# Mutations in a minibinder against YoeB

The binder covered a patch of the putative mRNA interferase YoeB, from Gammaproteobacteria, where strands bearing arginines and hydrophobic side chains were flanked by tyrosine-rich loops. All structures and outcomes here were computed rather than measured, and real binding may differ.

Target sequence: MYQLKVTDKFNADLDKIEKTNKKLLRKIDNLLIDTKQNPRTGIGKPERLKYYSTREIYSRRIDREHRLVYEILEDKTIVILLTAFGHYSSNSKYIAKIV

Starting binder, 94 residues: GPTKEEKKVEKEVKKLPPEDKKLLKDIIDVAIDVGELLSKENLSEEDYDKLMALMANFDAAIFFVLNKENMSKEIKKSAKDTKKVLVKVFKRLQ

The two are predicted to dock like this:
């Protein structure tokens, strides 16, 4: 079973989801439980993201508009939670900070 | 022809190790694929699922660029600007 480590970005994404679409938190919890047991297979159609030559990054579907993205550090048996991606459309202030 | 800013970014990219050049090329390839989907008049549900996966991939790639110390300020600014443009276009579809 893998240890989950959270990033500041992931926590911020969860805070936003809690305020805007709290019902997704249960789905995310279920995905995290499954990811902890089997980070490359399972629920949410896990898919390895192809654009990283030295990193093992996966995406799982939360819903139509949201994705769970994480990195597997197999040698340490760690999964790093990178983002709960998907909230570009509801808050323009959120996007402006990226600049 | 390319602007002064684009020429400066190109010079900084040429100095990078092959691994870091690959990361930046991957970001460009993802951005191209995103742009092609965003140019369609109508997105199928399959197209939308592909777009979401590509945008998530792109967001993670930008995160890696912004956190690499050997990426110059010019490269990081270019990455941020590209993300800003793609996010603006993506928001019109939601």
């Amino acid at each position: 079973m893998y240890q989950l480590k959270v990033t500041d970005k992931f926590n911020a994404d969860l805070d936003k989801i809690e305020k805007t679409n709290k019902k997704l938190l249960r789905k995310i919890d279920n995905l995290l439980i499954d990811t902890k047991q089997n980070p490359r297979t399972g629920i949410g159609k896990p898919e390895r993201l192809k654009y990283y030559s030295t990193r093992e990054i996966y995406s799982r579907r939360i819903d139509r508009e949201h994705r769970l993205v994480y990195e597997i550090l197999e040698d340490k048996t760690i999964v790093i939670l990178l983002t709960a991606f998907g909230h570009y459309s509801s808050n323009s202030k959120y996007i402006a900070k990226i600049v | 022809g390319p602007t002064k800013e684009e020429k400066k970014v190109e010079k900084e990219v040429k100095k990078l190790p092959p691994e870091d050049k690959k990361l930046l090329k991957d970001i460009i390839d993802v951005a191209i694929d995103v742009g092609e989907l965003l140019s369609k008049e109508n997105l199928s549900e399959e197209d939308y699922d592909k777009l979401m996966a590509l945008m998530a991939n792109f967001d993670a790639a930008i995160f890696f660029v912004l956190n690499k110390e050997n990426m110059s300020k010019e490269i990081k600014k270019s990455a941020k600007d590209t993300k800003k443009v793609l996010v603006k276009v993506f928001k019109r579809l939601q």

The binder's third helix lay across the target's strands, pairing D49 with target R61 and R67, and D59 with target K9. Its second helix met target Y51 and Y52, and its fourth reached target Y88. Each mutant was made from and compared with the current lead, initially this starting design.

## F to L at position 64

The L64 mutant was predicted to engage the target about as strongly as the current lead, which stayed in place. Binder F64 had rested against target Y52, R55, I57 and L82, whereas leucine only grazed the last three. Binder A61 also lost its backbone hydrogen bond to target Y52, apparently at little cost.

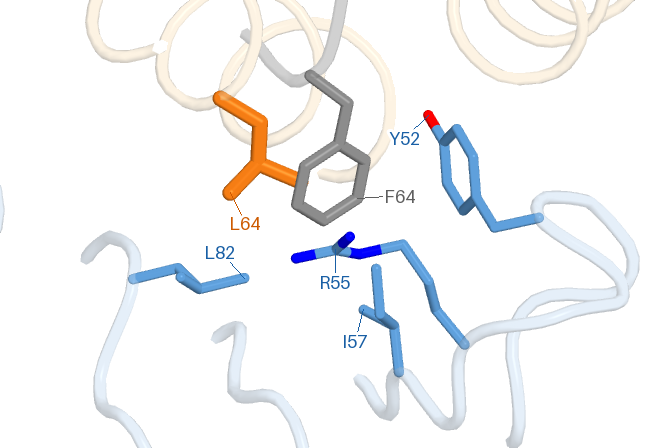
F to L at position 64, with the old side chain gray, the new one orange, and target Y52, R55, I57 and L82 blue. Each close-up shows one of several predicted models, with close polar atoms joined by dashes; the text follows the consensus of the predictions, so the two can differ.

## L to V at position 23

For the V23 mutant, predicted binding strength shrank. Binder L23 had leaned on target Y52, which the shorter valine may not reach, but the mutant could not be placed reliably.

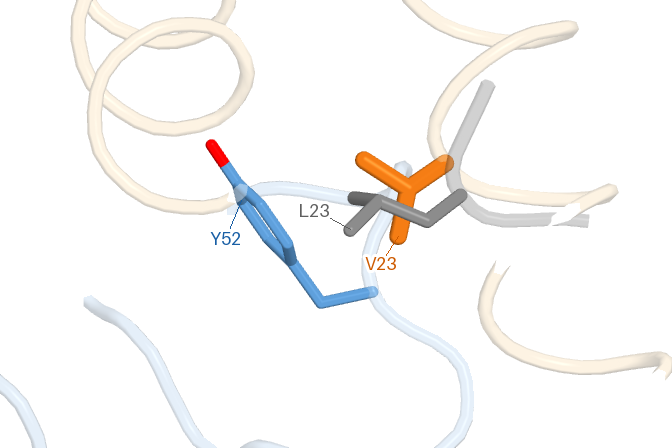
L to V at position 23, overlaid on the earlier pose beside target Y52.

## E to A at position 45 and F to L at position 90

The model suggested that A45 with L90 left affinity lower than before. Alanine could not keep binder E45's salt bridge to target R64, while binder F90 had made no consistent contact. The bridge was a plausible cause, but neither mutation was tested alone and the pose was uncertain.

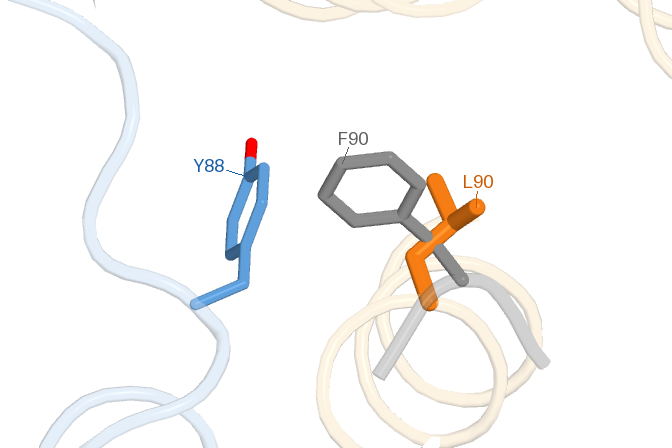
F to L at position 90, overlaid on the earlier pose beside target Y88.

## M to L at position 55 and A to L at position 61

Computed against the current lead, L55 with L61 was negative for binding. Binder M55 had touched target F85, and binder A61 had sat against target Y52 with a backbone hydrogen bond. Leucine might fit either site poorly, but no dependable structure showed which.

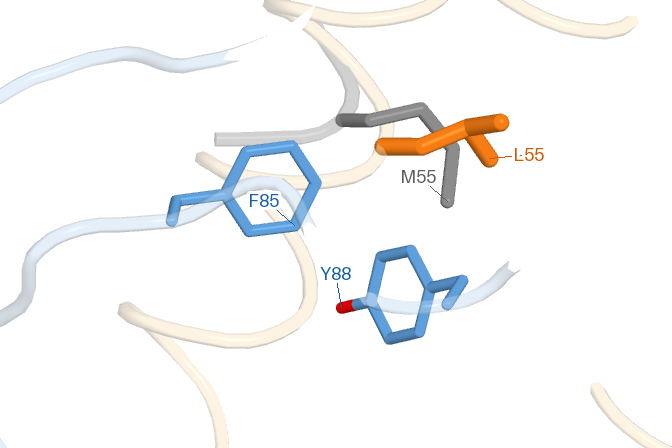
M to L at position 55, overlaid on the earlier pose beside target F85 and Y88.

## Y to E at position 48 and Q to V at position 94

With E48 and V94, the binder's modelled hold loosened and its placement became uncertain. Binder Y48 had lain along target R64 and E65, whereas binder Q94 had no regular partner. Trading a broad ring for a negative charge near target E65 may have hurt.

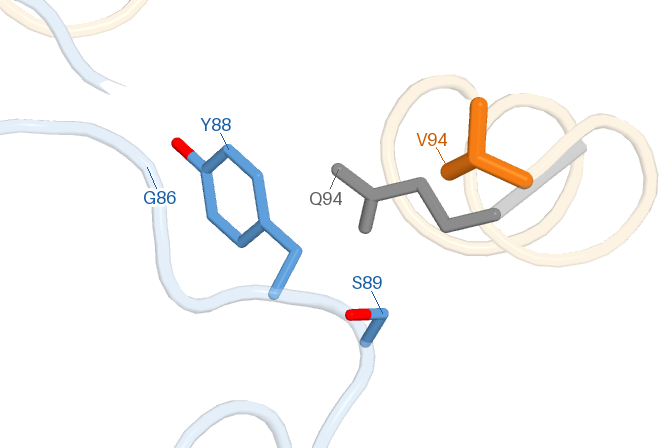
Q to V at position 94, overlaid on the earlier pose beside target G86, Y88 and S89.

## D to N at position 26

The N26 mutant was predicted to engage the target less strongly than the current lead. Binder D26 had touched target Y51. Asparagine is similar in size, so the carboxylate's charge or hydrogen bonding probably mattered, though no reliable pose confirmed this.

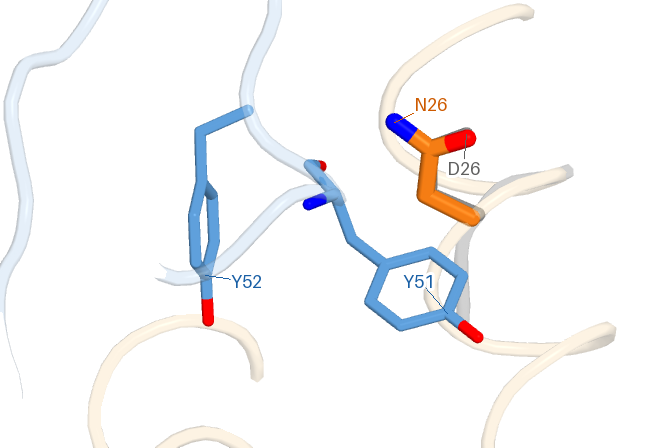
D to N at position 26, overlaid on the earlier pose beside target Y51 and Y52.

## Y to R at position 48 and N to A at position 57

For R48 with A57, expected binding strength fell. Arginine replaced the ring beside target R64 with a potentially repulsive charge. Alanine removed a side chain that had met target L49, Y51 and Y52 and hydrogen-bonded to the last. The uncertain pose left either explanation open.

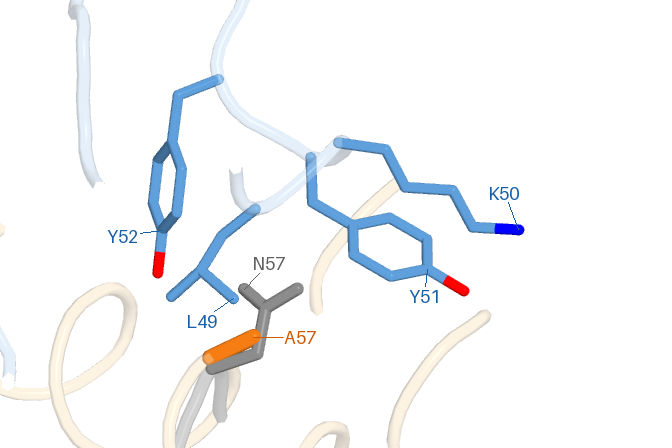
N to A at position 57, overlaid on the earlier pose beside target L49, K50, Y51 and Y52.

## A to D at position 53 and N to A at position 57

The model suggested that D53 with A57 left affinity higher than before, and this became the current lead. Binder A53 had only brushed target E47 and R67; aspartate formed a salt bridge with R67, despite E47's like charge nearby. Binder A57 kept the backbone hydrogen bond and contact with target Y52, and binder F63 reached target T7. The new bridge plausibly drove the gain, although D53 was never tested alone.

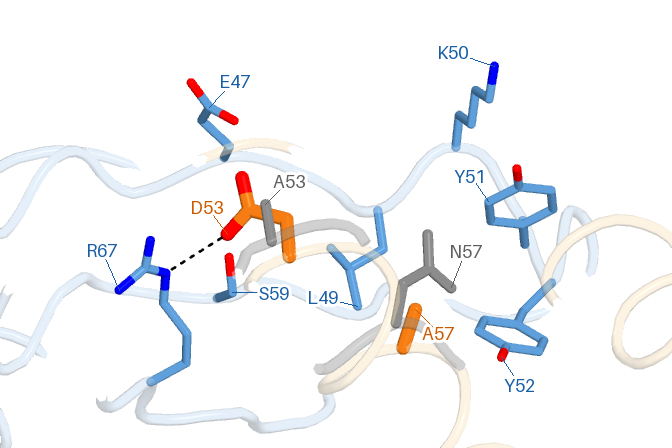
A to D at position 53 and N to A at position 57, with target E47, Y51, Y52 and R67.

## K to F at position 83

The computed effect of F83 was positive for binding, and it was carried forward. Binder K83 had sat near the like charge of target K9, whereas phenylalanine settled against target Y88, probably exchanging repulsion for an aromatic contact. Binder A60 also met target L82, while binder D26 left target Y51.

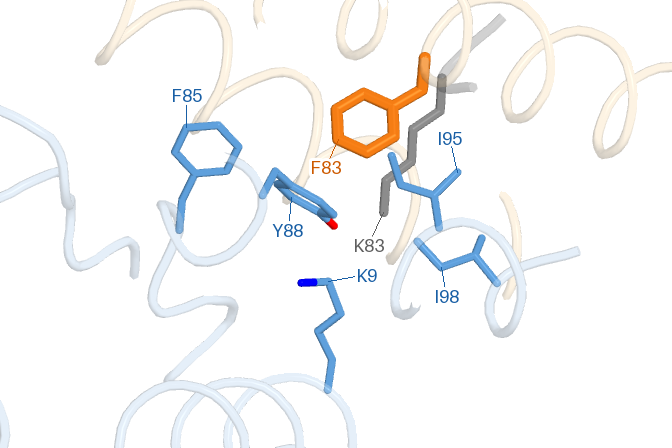
K to F at position 83, with target K9, F85 and Y88.

## D to W at position 26

With W26, the predicted hold loosened sharply, and no trustworthy pose emerged. In the current lead, binder D26 touched target Y52 and hydrogen-bonded to its backbone. Tryptophan is much bulkier and lacks aspartate's acceptor oxygens.

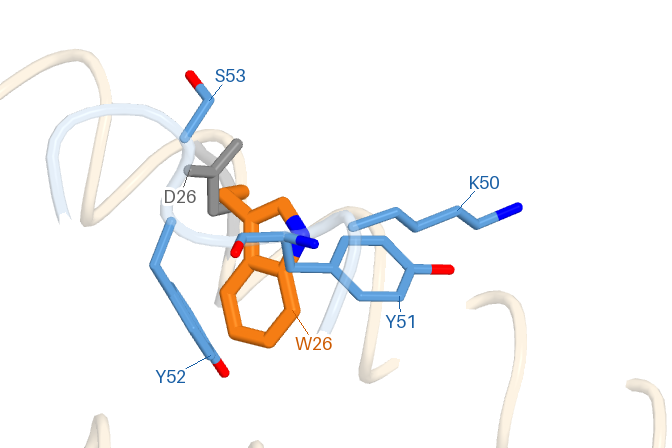
D to W at position 26, overlaid on the earlier pose beside target K50, Y51, Y52 and S53.

## D to R at position 26

The R26 mutant was predicted to engage the target far less strongly than the current lead. Its placement was unresolved, but a long, positive hydrogen-bond donor seemed a poor substitute for aspartate at the backbone of target Y52.

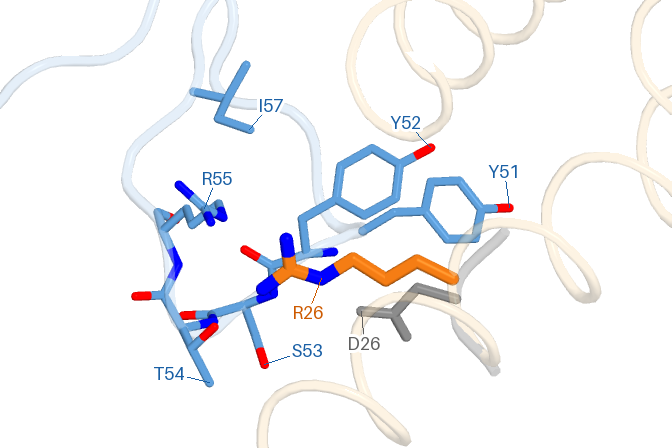
D to R at position 26, overlaid on the earlier pose beside target Y51, Y52 and R55.

## L to A at position 23 and D to F at position 29

For A23 with F29, modelled binding strength dropped steeply. Binder L23 and D29 had rested on target Y52 and Y51, respectively. Alanine may have left a gap, or phenylalanine crowded the loop; the structure was too uncertain to say.

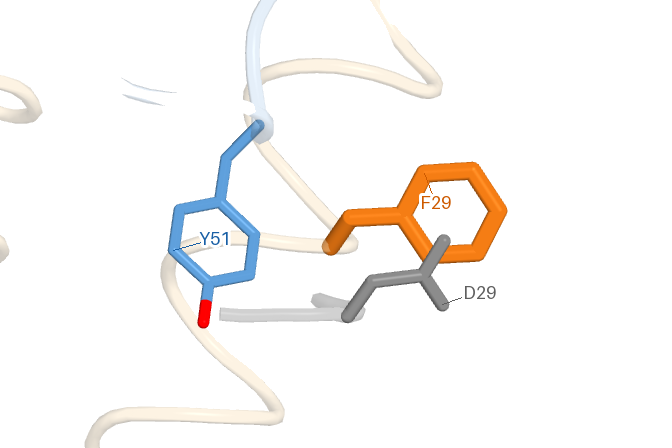
D to F at position 29, with target Y51.

## L to M at position 23 and K to D at position 80

The model suggested that M23 with D80 left affinity lower than before. Methionine did not maintain leucine's contact with target Y52, and binder D26 lost both its contact and its hydrogen bond there. Binder A61 and F64 gained interactions with that tyrosine, apparently without compensating. Neither residue at binder position 80 touched the target consistently.

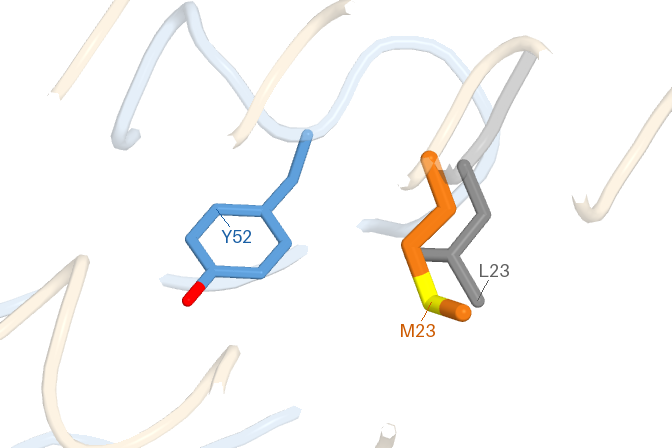
L to M at position 23, with target Y52.

## A to L at position 60 and K to E at position 88

Computed against the current lead, L60 with E88 was positive for binding, and both were kept. Binder A60 had reached only target L82, but leucine spanned target Y52, I57 and L82. Binder position 88 had no lasting contact before or after, so filling this hydrophobic patch was the likelier cause. Among other shifts, binder D33 gained a salt bridge to target K50 and binder Y48 a hydrogen bond to target E65, while binder L23 left target Y52.

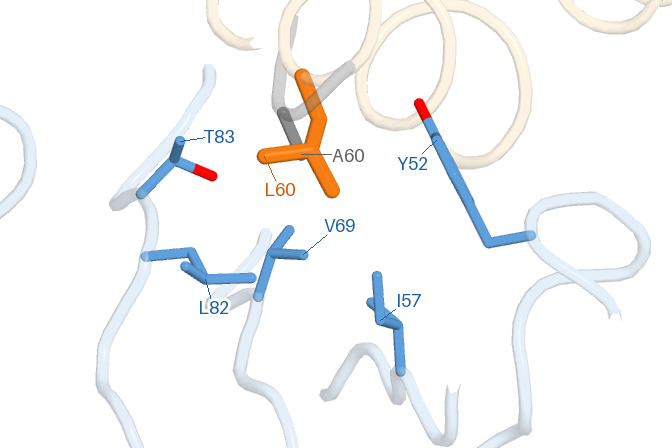
A to L at position 60, with target Y52, I57, V69, L82 and T83.

## I to V at position 27

With V27, the predicted hold tightened, and the mutant became the current lead. Neither side chain made persistent contact with the target, so direct contacts did not explain the gain. Binder V87 newly met target Y88, perhaps through a small adjustment of the helices.

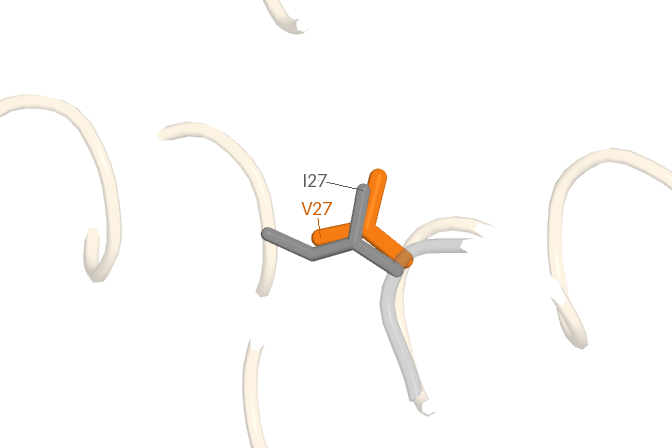
I to V at position 27, with no target residue close enough to draw.

## L to G at position 60 and F to I at position 90

The mutant with G60 and I90 was predicted to engage the target less strongly than the current lead. Glycine gave up leucine's hydrophobic contacts and only skimmed target Y52 and T83, while binder position 90 moved from target Y88 to H87. The pose shifted, and binder D26 lost its hydrogen bond to target Y52. Either mutation could have contributed.

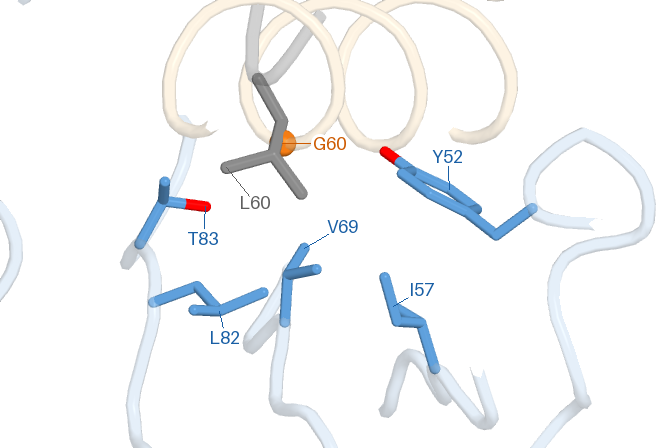
L to G at position 60, with target Y52, I57, V69, L82 and T83.

## F to L at position 64, revisited

For L64 in this newer background, expected binding strength persisted at about the same level, and the current lead stood. Binder F64 had touched target Y52 and R55; leucine kept only Y52, while binder K91 reached target S90. The ring again appeared dispensable.

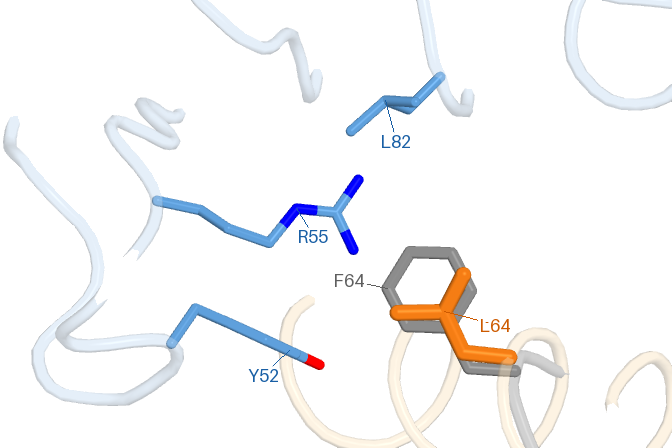
F to L at position 64, with target Y52, R55 and L82.

## A to G at position 61 and F to L at position 64

The model suggested that G61 with L64 left affinity higher than before, and both were kept. Glycine retained the backbone hydrogen bond to target Y52 without alanine's side-chain contact, and binder L64 lay against target R55. Binder L23 and D26 regained contact with target Y52, while binder D26 and D29 left target Y51. Since L64 alone had been neutral, glycine appeared to make the difference in this pairing, perhaps by giving target Y52 room to settle.

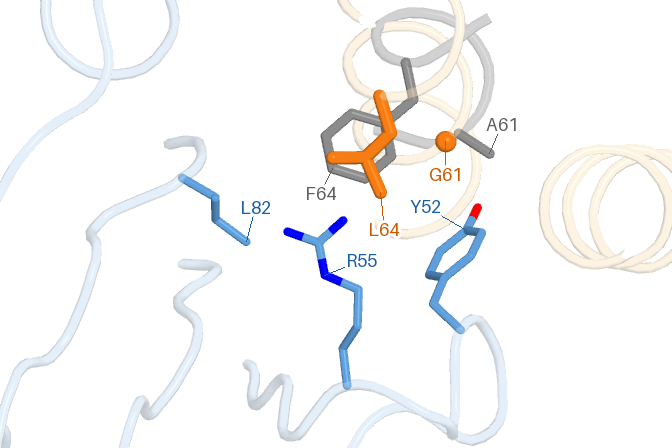
A to G at position 61 and F to L at position 64, with target Y52, R55 and L82.

## The resulting design

That last mutant was the best overall, predicted to bind far better than the start. Its new residues were V27, D53, A57, L60, G61, L64, F83 and E88.

Final binder: GPTKEEKKVEKEVKKLPPEDKKLLKDVIDVAIDVGELLSKENLSEEDYDKLMDLMAAFDLGIFLVLNKENMSKEIKKSAKDTFKVLVEVFKRLQ

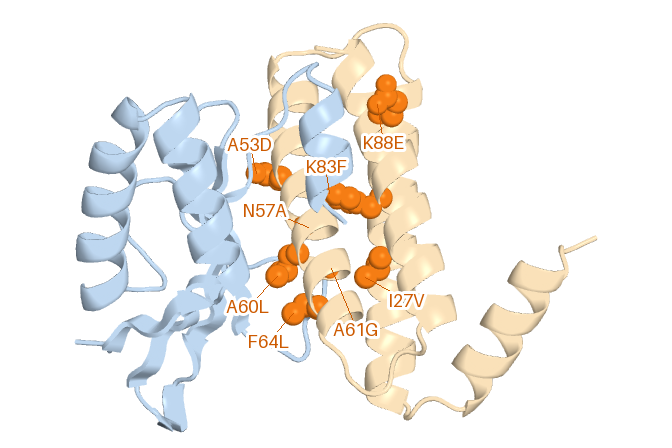
The whole final complex, with the target pale blue, the binder pale orange, and side chains that differ from the start as orange spheres.

## What YoeB wants from a binder

Along the binder's third helix, the predictions favored acids at positions 45, 49, 53 and 59, facing the target's arginines and K9. They also favored hydrophobic cover, with binder L60 across target Y52, I57 and L82, and binder M55 and A56 on target F85. On the fourth helix, the nonpolar F83, V87 and F90 gathered around target Y88.

Near target Y51 and Y52, the preferred binder had leucine at 23, aspartate at 26 and small residues at 57 and 61, while position 64 tolerated phenylalanine or leucine. The predictions argued most clearly against replacing binder D26, especially with a large side chain, shortening L23, or keeping lysine at 83. On the weaker evidence of paired mutations, they also discouraged a charged residue in place of binder Y48, glycine at 60 and bulk at 61.